The target is a RelE/ParE family toxin from a type II toxin-antitoxin system of Actinomycetes, and the binder is a nanobody, numbered sequentially along its chain. Every structure and every effect on binding here comes from prediction, not measurement.

Target: MRDYQTVLTAAALRSLRSVPPRVAEPLVAFIFGSLADAPRRRGKPLQRELEGRWSARRGDYRIVYRLDEDTKTMCLLKIDHRADMYRPR

Starting design: QVQLVETGGGLVQPGGSLRLSCTASGFTSPYFVRTWYRQAPGKQRELVAVISSEGDFINYTDSVRGRFTISRDNTKNMVYLQMNSLKPEDTAVYYCNVAGSKSWGQGTQVTVSS

Structure prediction before any mutation:
């Protein structure tokens, strides 16, 4: 049984705060509900330099996270909007 | 494993208020995202409110926005849900949790009846 408790990085927190209000509720319900309940089933592992990280999609948003088996933690790393994925930092 | 105890439920008239409390024991962390859910008879459990570790991100389901307030006291490992302007459709068993945990408490019944 894998019971992962959810934490946020500063980057993930900033991403969530920038989400428009009308889309925030369903996105939050997905992230902290369905995704948190089954992060391996609801997402897919990333490859190459991102190996060890996972990605899930809800609407126009991609959630990147890491699963830590030692601490039983799903660590949200960032939430990207498709239009913002190519923006310079 | 986290153990959760919800208190503060009761019977209240429409327009009334209740304050729910959540104590947590076992493995907990100030970094864990905390949640409130509710489940009405015959319905699926639904997310009501979310609060980040520092309280600097908060979100609500639309049906309670402006009426309910989630808060936390990390020094006491407590999470609260202040419920104002209660409506019959708020009638449900309310559960607190740490986001991602599958260990649920017994919940606390809230009944809003005219």

The nanobody's CDR1 and CDR3 lie along the target's N-terminal strand, where Val33 and Ala99 pair their backbones with target Thr6. CDR2 and the nearby framework cover a helical face that includes target Leu13, Leu16, Val28 and Phe32. This design is the first baseline, the best so far, on which each new design is built and judged.

Here's what F57L in CDR2 does to this binder: it sharply lowers predicted affinity. Phe57 rests against target Leu13, Leu16 and Val28, and with leucine the complex can no longer be modelled reliably. Leucine is also hydrophobic, but probably cannot cover this patch as the broad ring does.

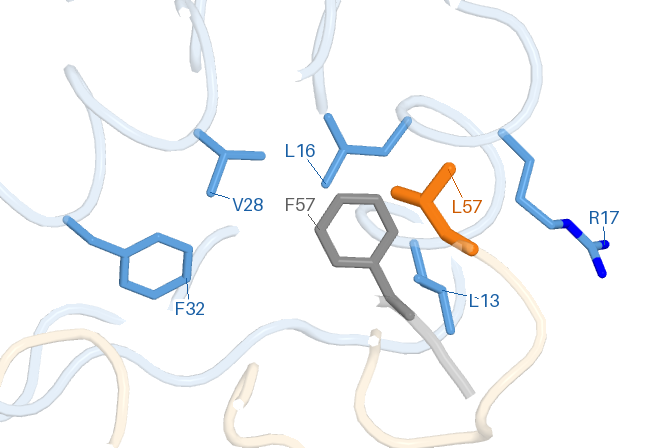
F57L beside target Leu13, Leu16 and Val28, with the old side chain gray, the new one orange and target residues blue. In every panel, a dashed line is a polar contact in that particular model; the text follows the consensus of the predictions, so the two can differ.

Computed for A99D with K102Y, both in CDR3: much weaker binding, with no dependable placement. Ala99 touches target Phe32, while Lys102 hydrogen-bonds to target Arg2, Asp3 and Asp37. Putting a charge beside an aromatic ring could hurt, as could removing one near two aspartates, and this design cannot separate them.

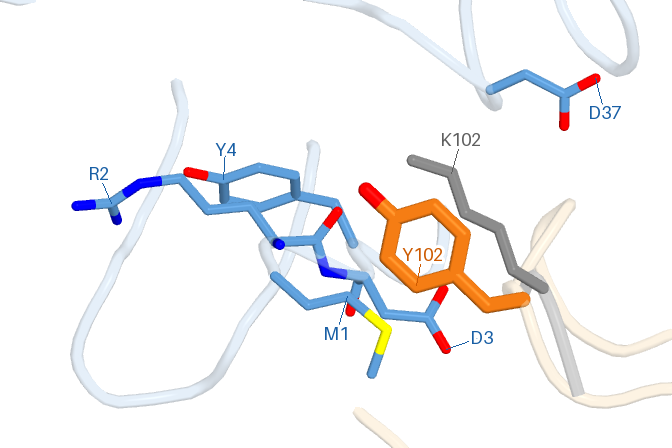
K102Y, laid onto the baseline pose, near target Arg2, Asp3 and Asp37.

Predicted affinity following S52K in CDR2 and G100P in CDR3 falls far below the baseline, and the binding mode becomes uncertain. Ser52 only grazes target Leu8, and Gly100 lies lightly against the target's N-terminal segment and Ala36. Lysine may be too long, or proline may distort the loop.

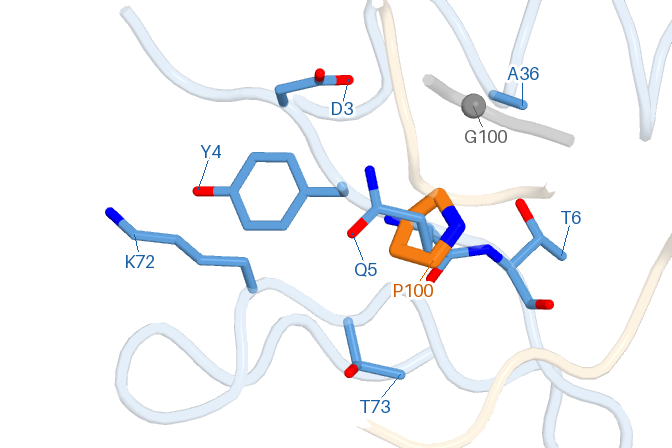
G100P, laid onto the baseline pose, near target Asp3, Tyr4, Thr6 and Ala36.

Together, N59M in CDR2 and S101N in CDR3 leave predicted affinity about unchanged. Methionine extends Asn59's contact with target Val28 to Ala24 and Glu25, while position 101 stays marginal. Framework Tyr37 loses its hydrogen bond to the backbone of target Phe32. Neither mutation is kept.

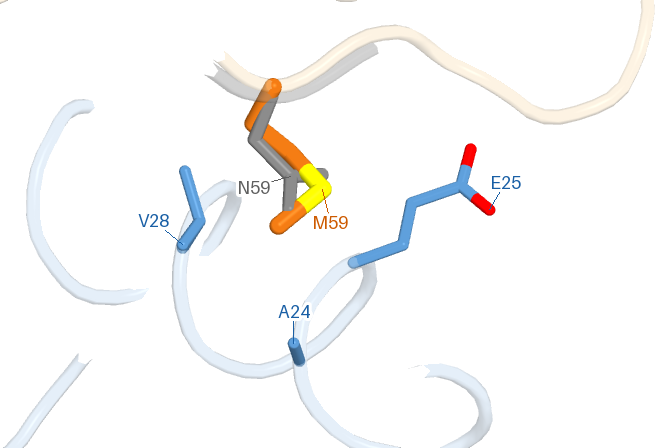
N59M beside target Ala24, Glu25 and Val28.

Computed for F32V in CDR1: tighter binding. The binder's Phe32 leans on target Gln5 and Val7, whereas valine retains only Gln5, and Ser101 gains a hydrogen bond to target Asp3. A smaller side chain may let the loops settle better along the strand. This becomes the baseline.

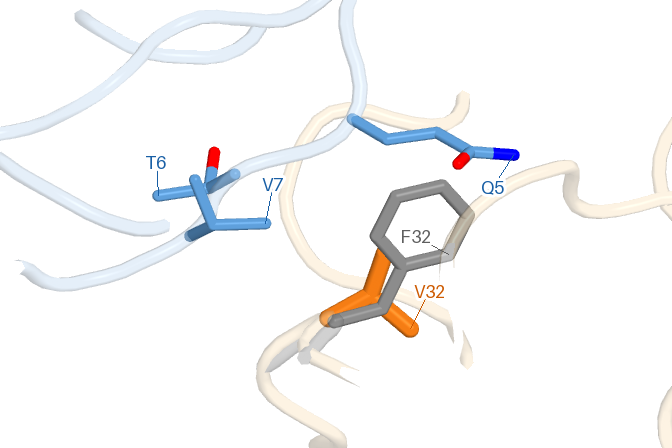
F32V beside target Gln5, Thr6 and Val7.

After V32S and S101N, predicted affinity increases greatly. Serine gives up valine's contact with target Gln5 and merely brushes the strand, and Asn101 loses Ser101's bond to target Asp3. However, the backbone of CDR1's Phe27 now hydrogen-bonds to target Gln5. Less bulk at position 32 plausibly lets CDR1 approach, though the credit belongs to the pair. Both mutations enter the baseline.

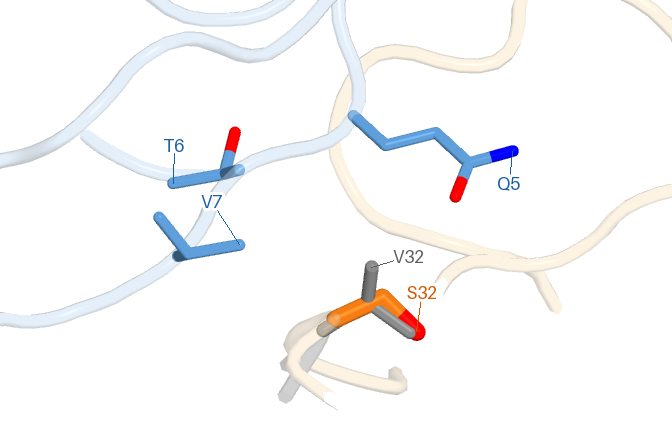
V32S beside target Gln5, Thr6 and Val7.

Here's what S32L with S52G does: it greatly reduces predicted affinity and leaves the complex unresolved. Both serines make only slight contact, Ser32 with the target strand and Ser52 with target Leu8. Leucine may crowd the strand, but glycine could also loosen CDR2.

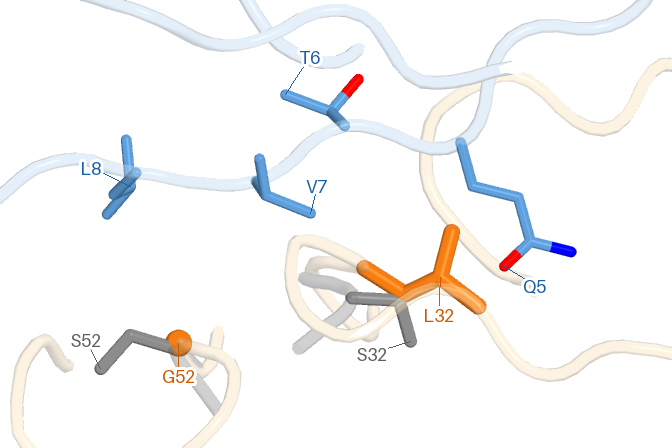
S32L and S52G, laid onto the baseline pose, near target Gln5 through Leu8.

Computed for F27L in CDR1: weaker binding. The backbones at positions 27 and 29 lose their hydrogen bonds to target Gln5, and Tyr31 leaves target Val7. New bonds from Thr28 and Ser32 to that glutamine do not compensate. The ring probably supports the loop shape that presents those backbone groups.

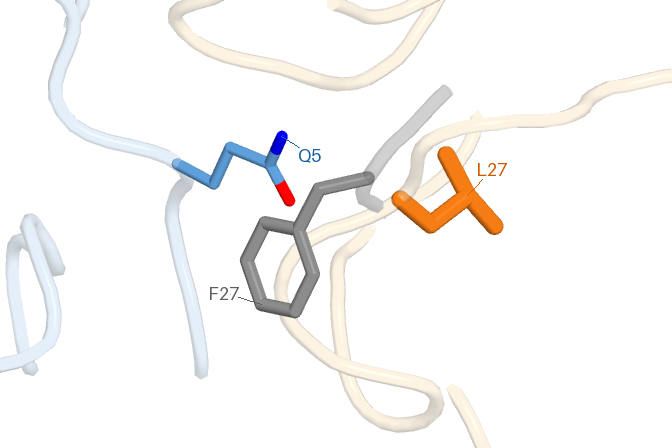
F27L near target Gln5.

With Y31I in CDR1 and A99G in CDR3, predicted affinity decreases steeply. Isoleucine keeps tyrosine's contact with target Val7. Glycine retains a hydrogen bond to target Thr6 but loses the backbone pairing and the contact with target Phe32, and Val98 comes away from target Gln5. The visible damage centres on CDR3.

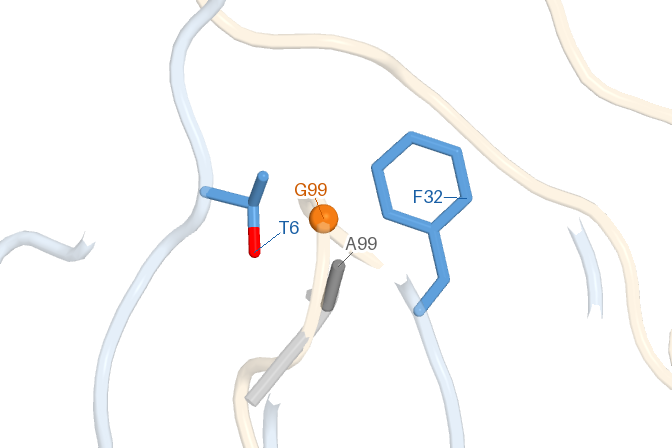
A99G, from the design also carrying Y31I, beside target Thr6 and Phe32.

Here's what A99G does alone: it lowers predicted affinity substantially, enough to account for the previous result. Position 99 now only skims target Thr6 and Phe32, Val98 takes over the backbone pairing, and Lys102 loses close contact with target Asp3. Alanine's methyl group probably both fills space against the target's ring and steadies the loop.

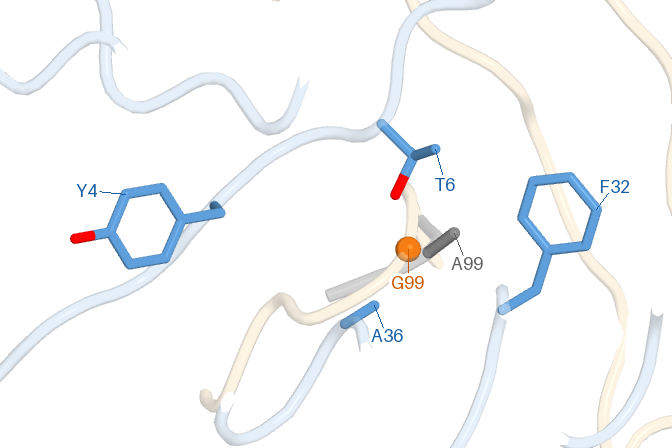
A99G beside target Tyr4, Thr6, Phe32 and Ala36.

Computed for V50A in CDR2 with K102T: essentially unaltered binding. Alanine loses target Val28 but keeps target Phe32, which Phe57 now also reaches. Threonine replaces lysine's salt bridge to target Asp3 with a hydrogen bond and still touches target Asp37. A positive charge thus seems dispensable here, at least in this pairing. The baseline stands.

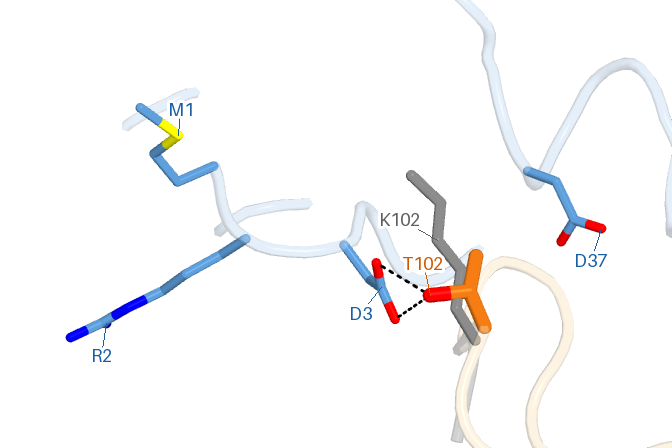
K102T beside target Arg2, Asp3 and Asp37.

Predicted affinity following S29F in CDR1 and G100S drops heavily, and no trustworthy complex emerges. Ser29's backbone bonds to target Gln5, and Gly100 sits near the target strand and helix. Either added side chain could disturb its loop.

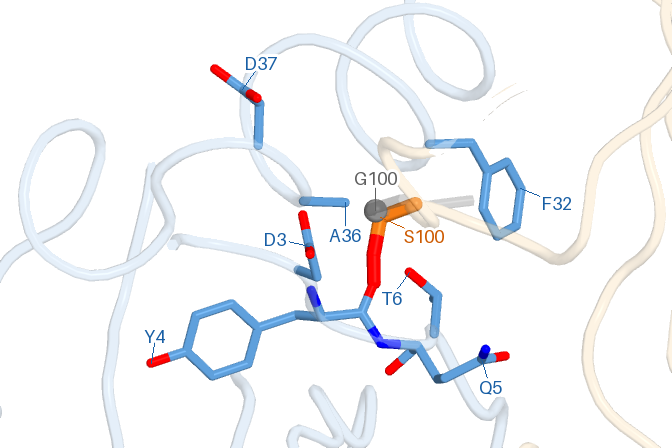
G100S near target Asp3, Tyr4, Thr6 and Ala36.

Here's what S29T with N101D does: it strongly lowers predicted affinity. Thr29 loses the backbone bond to target Gln5, and Asp101 puts a negative charge close to target Asp3, which the neutral asparagine only grazed. The lost bond and the repulsion may both contribute.

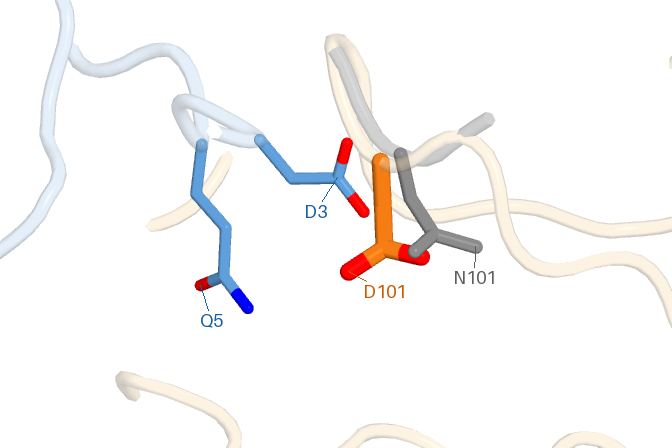
N101D near target Asp3 and Gln5.

Computed for K102P: weaker binding. Proline still touches target Asp3 but loses all of lysine's polar bonds to it and to target Asp37. Unlike lysine and threonine, proline has neither a backbone NH nor a polar side chain, which likely explains the cost.

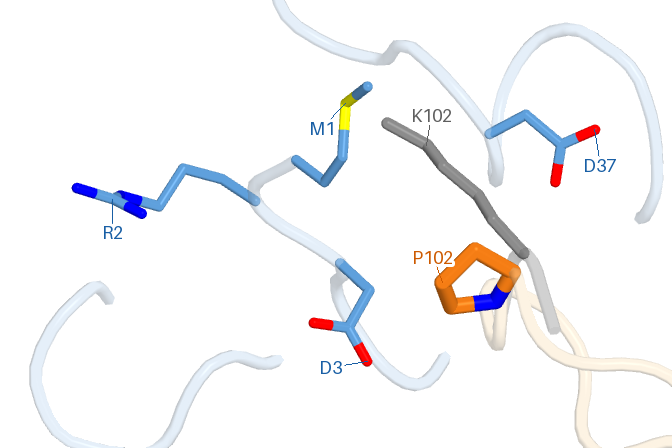
K102P beside target Arg2, Asp3 and Asp37.

Following Y31S, predicted affinity is maintained at about the baseline level. Serine touches target Val7, as tyrosine and isoleucine do, so the ring seems unnecessary. The baseline keeps Tyr31.

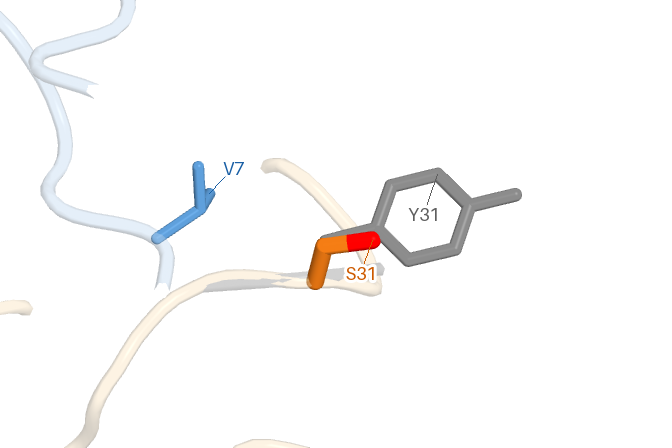
Y31S beside target Val7.

Here's what F57R does: it cuts predicted affinity severely, leaving no credible docking. Arginine brings a charge to the hydrophobic patch of target Leu13, Leu16 and Val28, near target Arg17. Since leucine also fares poorly, losing the ring is the likely common cause.

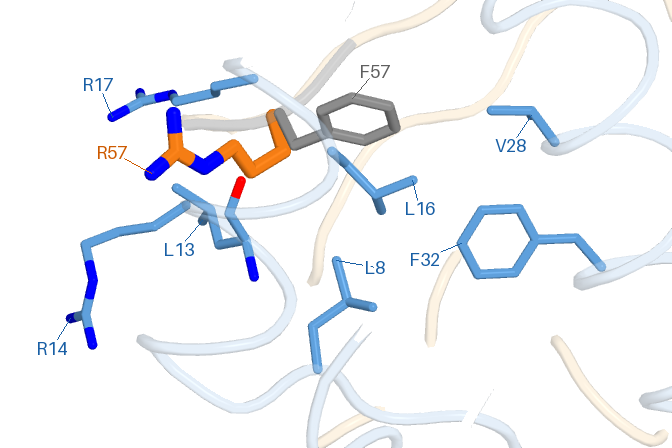
F57R, laid onto the baseline pose, near target Leu13, Leu16, Arg17 and Val28.

Computed for S32F: far weaker binding. The restored ring regains its contacts with target Gln5 and Val7, but Phe27 and Ser29 lose their backbone bonds to that glutamine and Tyr31 loses the valine. With Asn101 unchanged, this isolates position 32 and suggests that bulk there costs its neighbours more than it contributes.

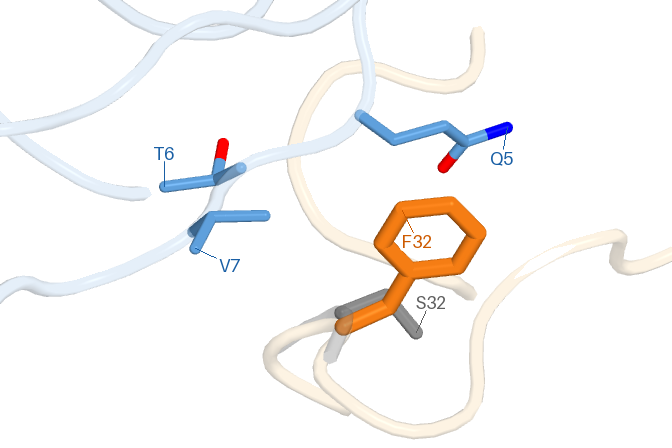
S32F beside target Gln5, Thr6 and Val7.

The best design overall carries F32S and S101N. It has a confidently modelled interface and is predicted to bind far better than the start.

Final design: QVQLVETGGGLVQPGGSLRLSCTASGFTSPYSVRTWYRQAPGKQRELVAVISSEGDFINYTDSVRGRFTISRDNTKNMVYLQMNSLKPEDTAVYYCNVAGNKSWGQGTQVTVSS

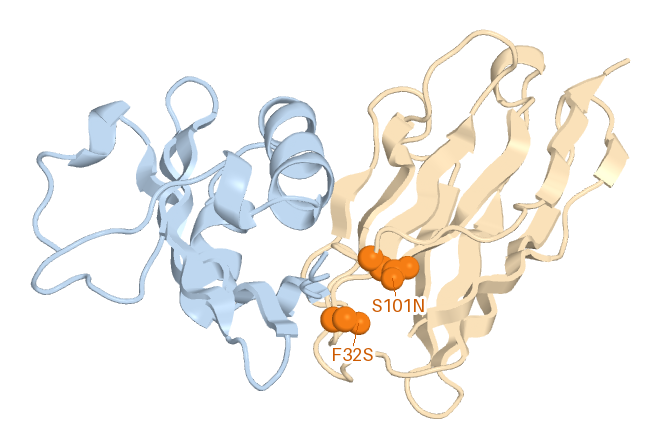
The final complex, with the target pale blue, the binder pale orange and the side chains that differ from the start as orange spheres.

Along the target's N-terminal strand, the predictions favor backbone hydrogen bonds: from binder Phe27 and Ser29 to target Gln5, and from Val33 and Ala99 to target Thr6. These appear best supported by a ring at 27, a small residue such as serine at 32 and alanine at 99, while position 31 is tolerant. On the target's helical face they favor Phe57 over the hydrophobic patch, and near target Asp3 and Asp37, a hydrogen-bond donor such as lysine or threonine at 102. They disfavor bulk at 32, leucine at 27, leucine or arginine at 57, glycine at 99 and proline at 102. Replacing Ser29, Ser52 or Gly100, or placing an acid at 99 or 101, also looks risky, although that evidence comes only from paired mutations.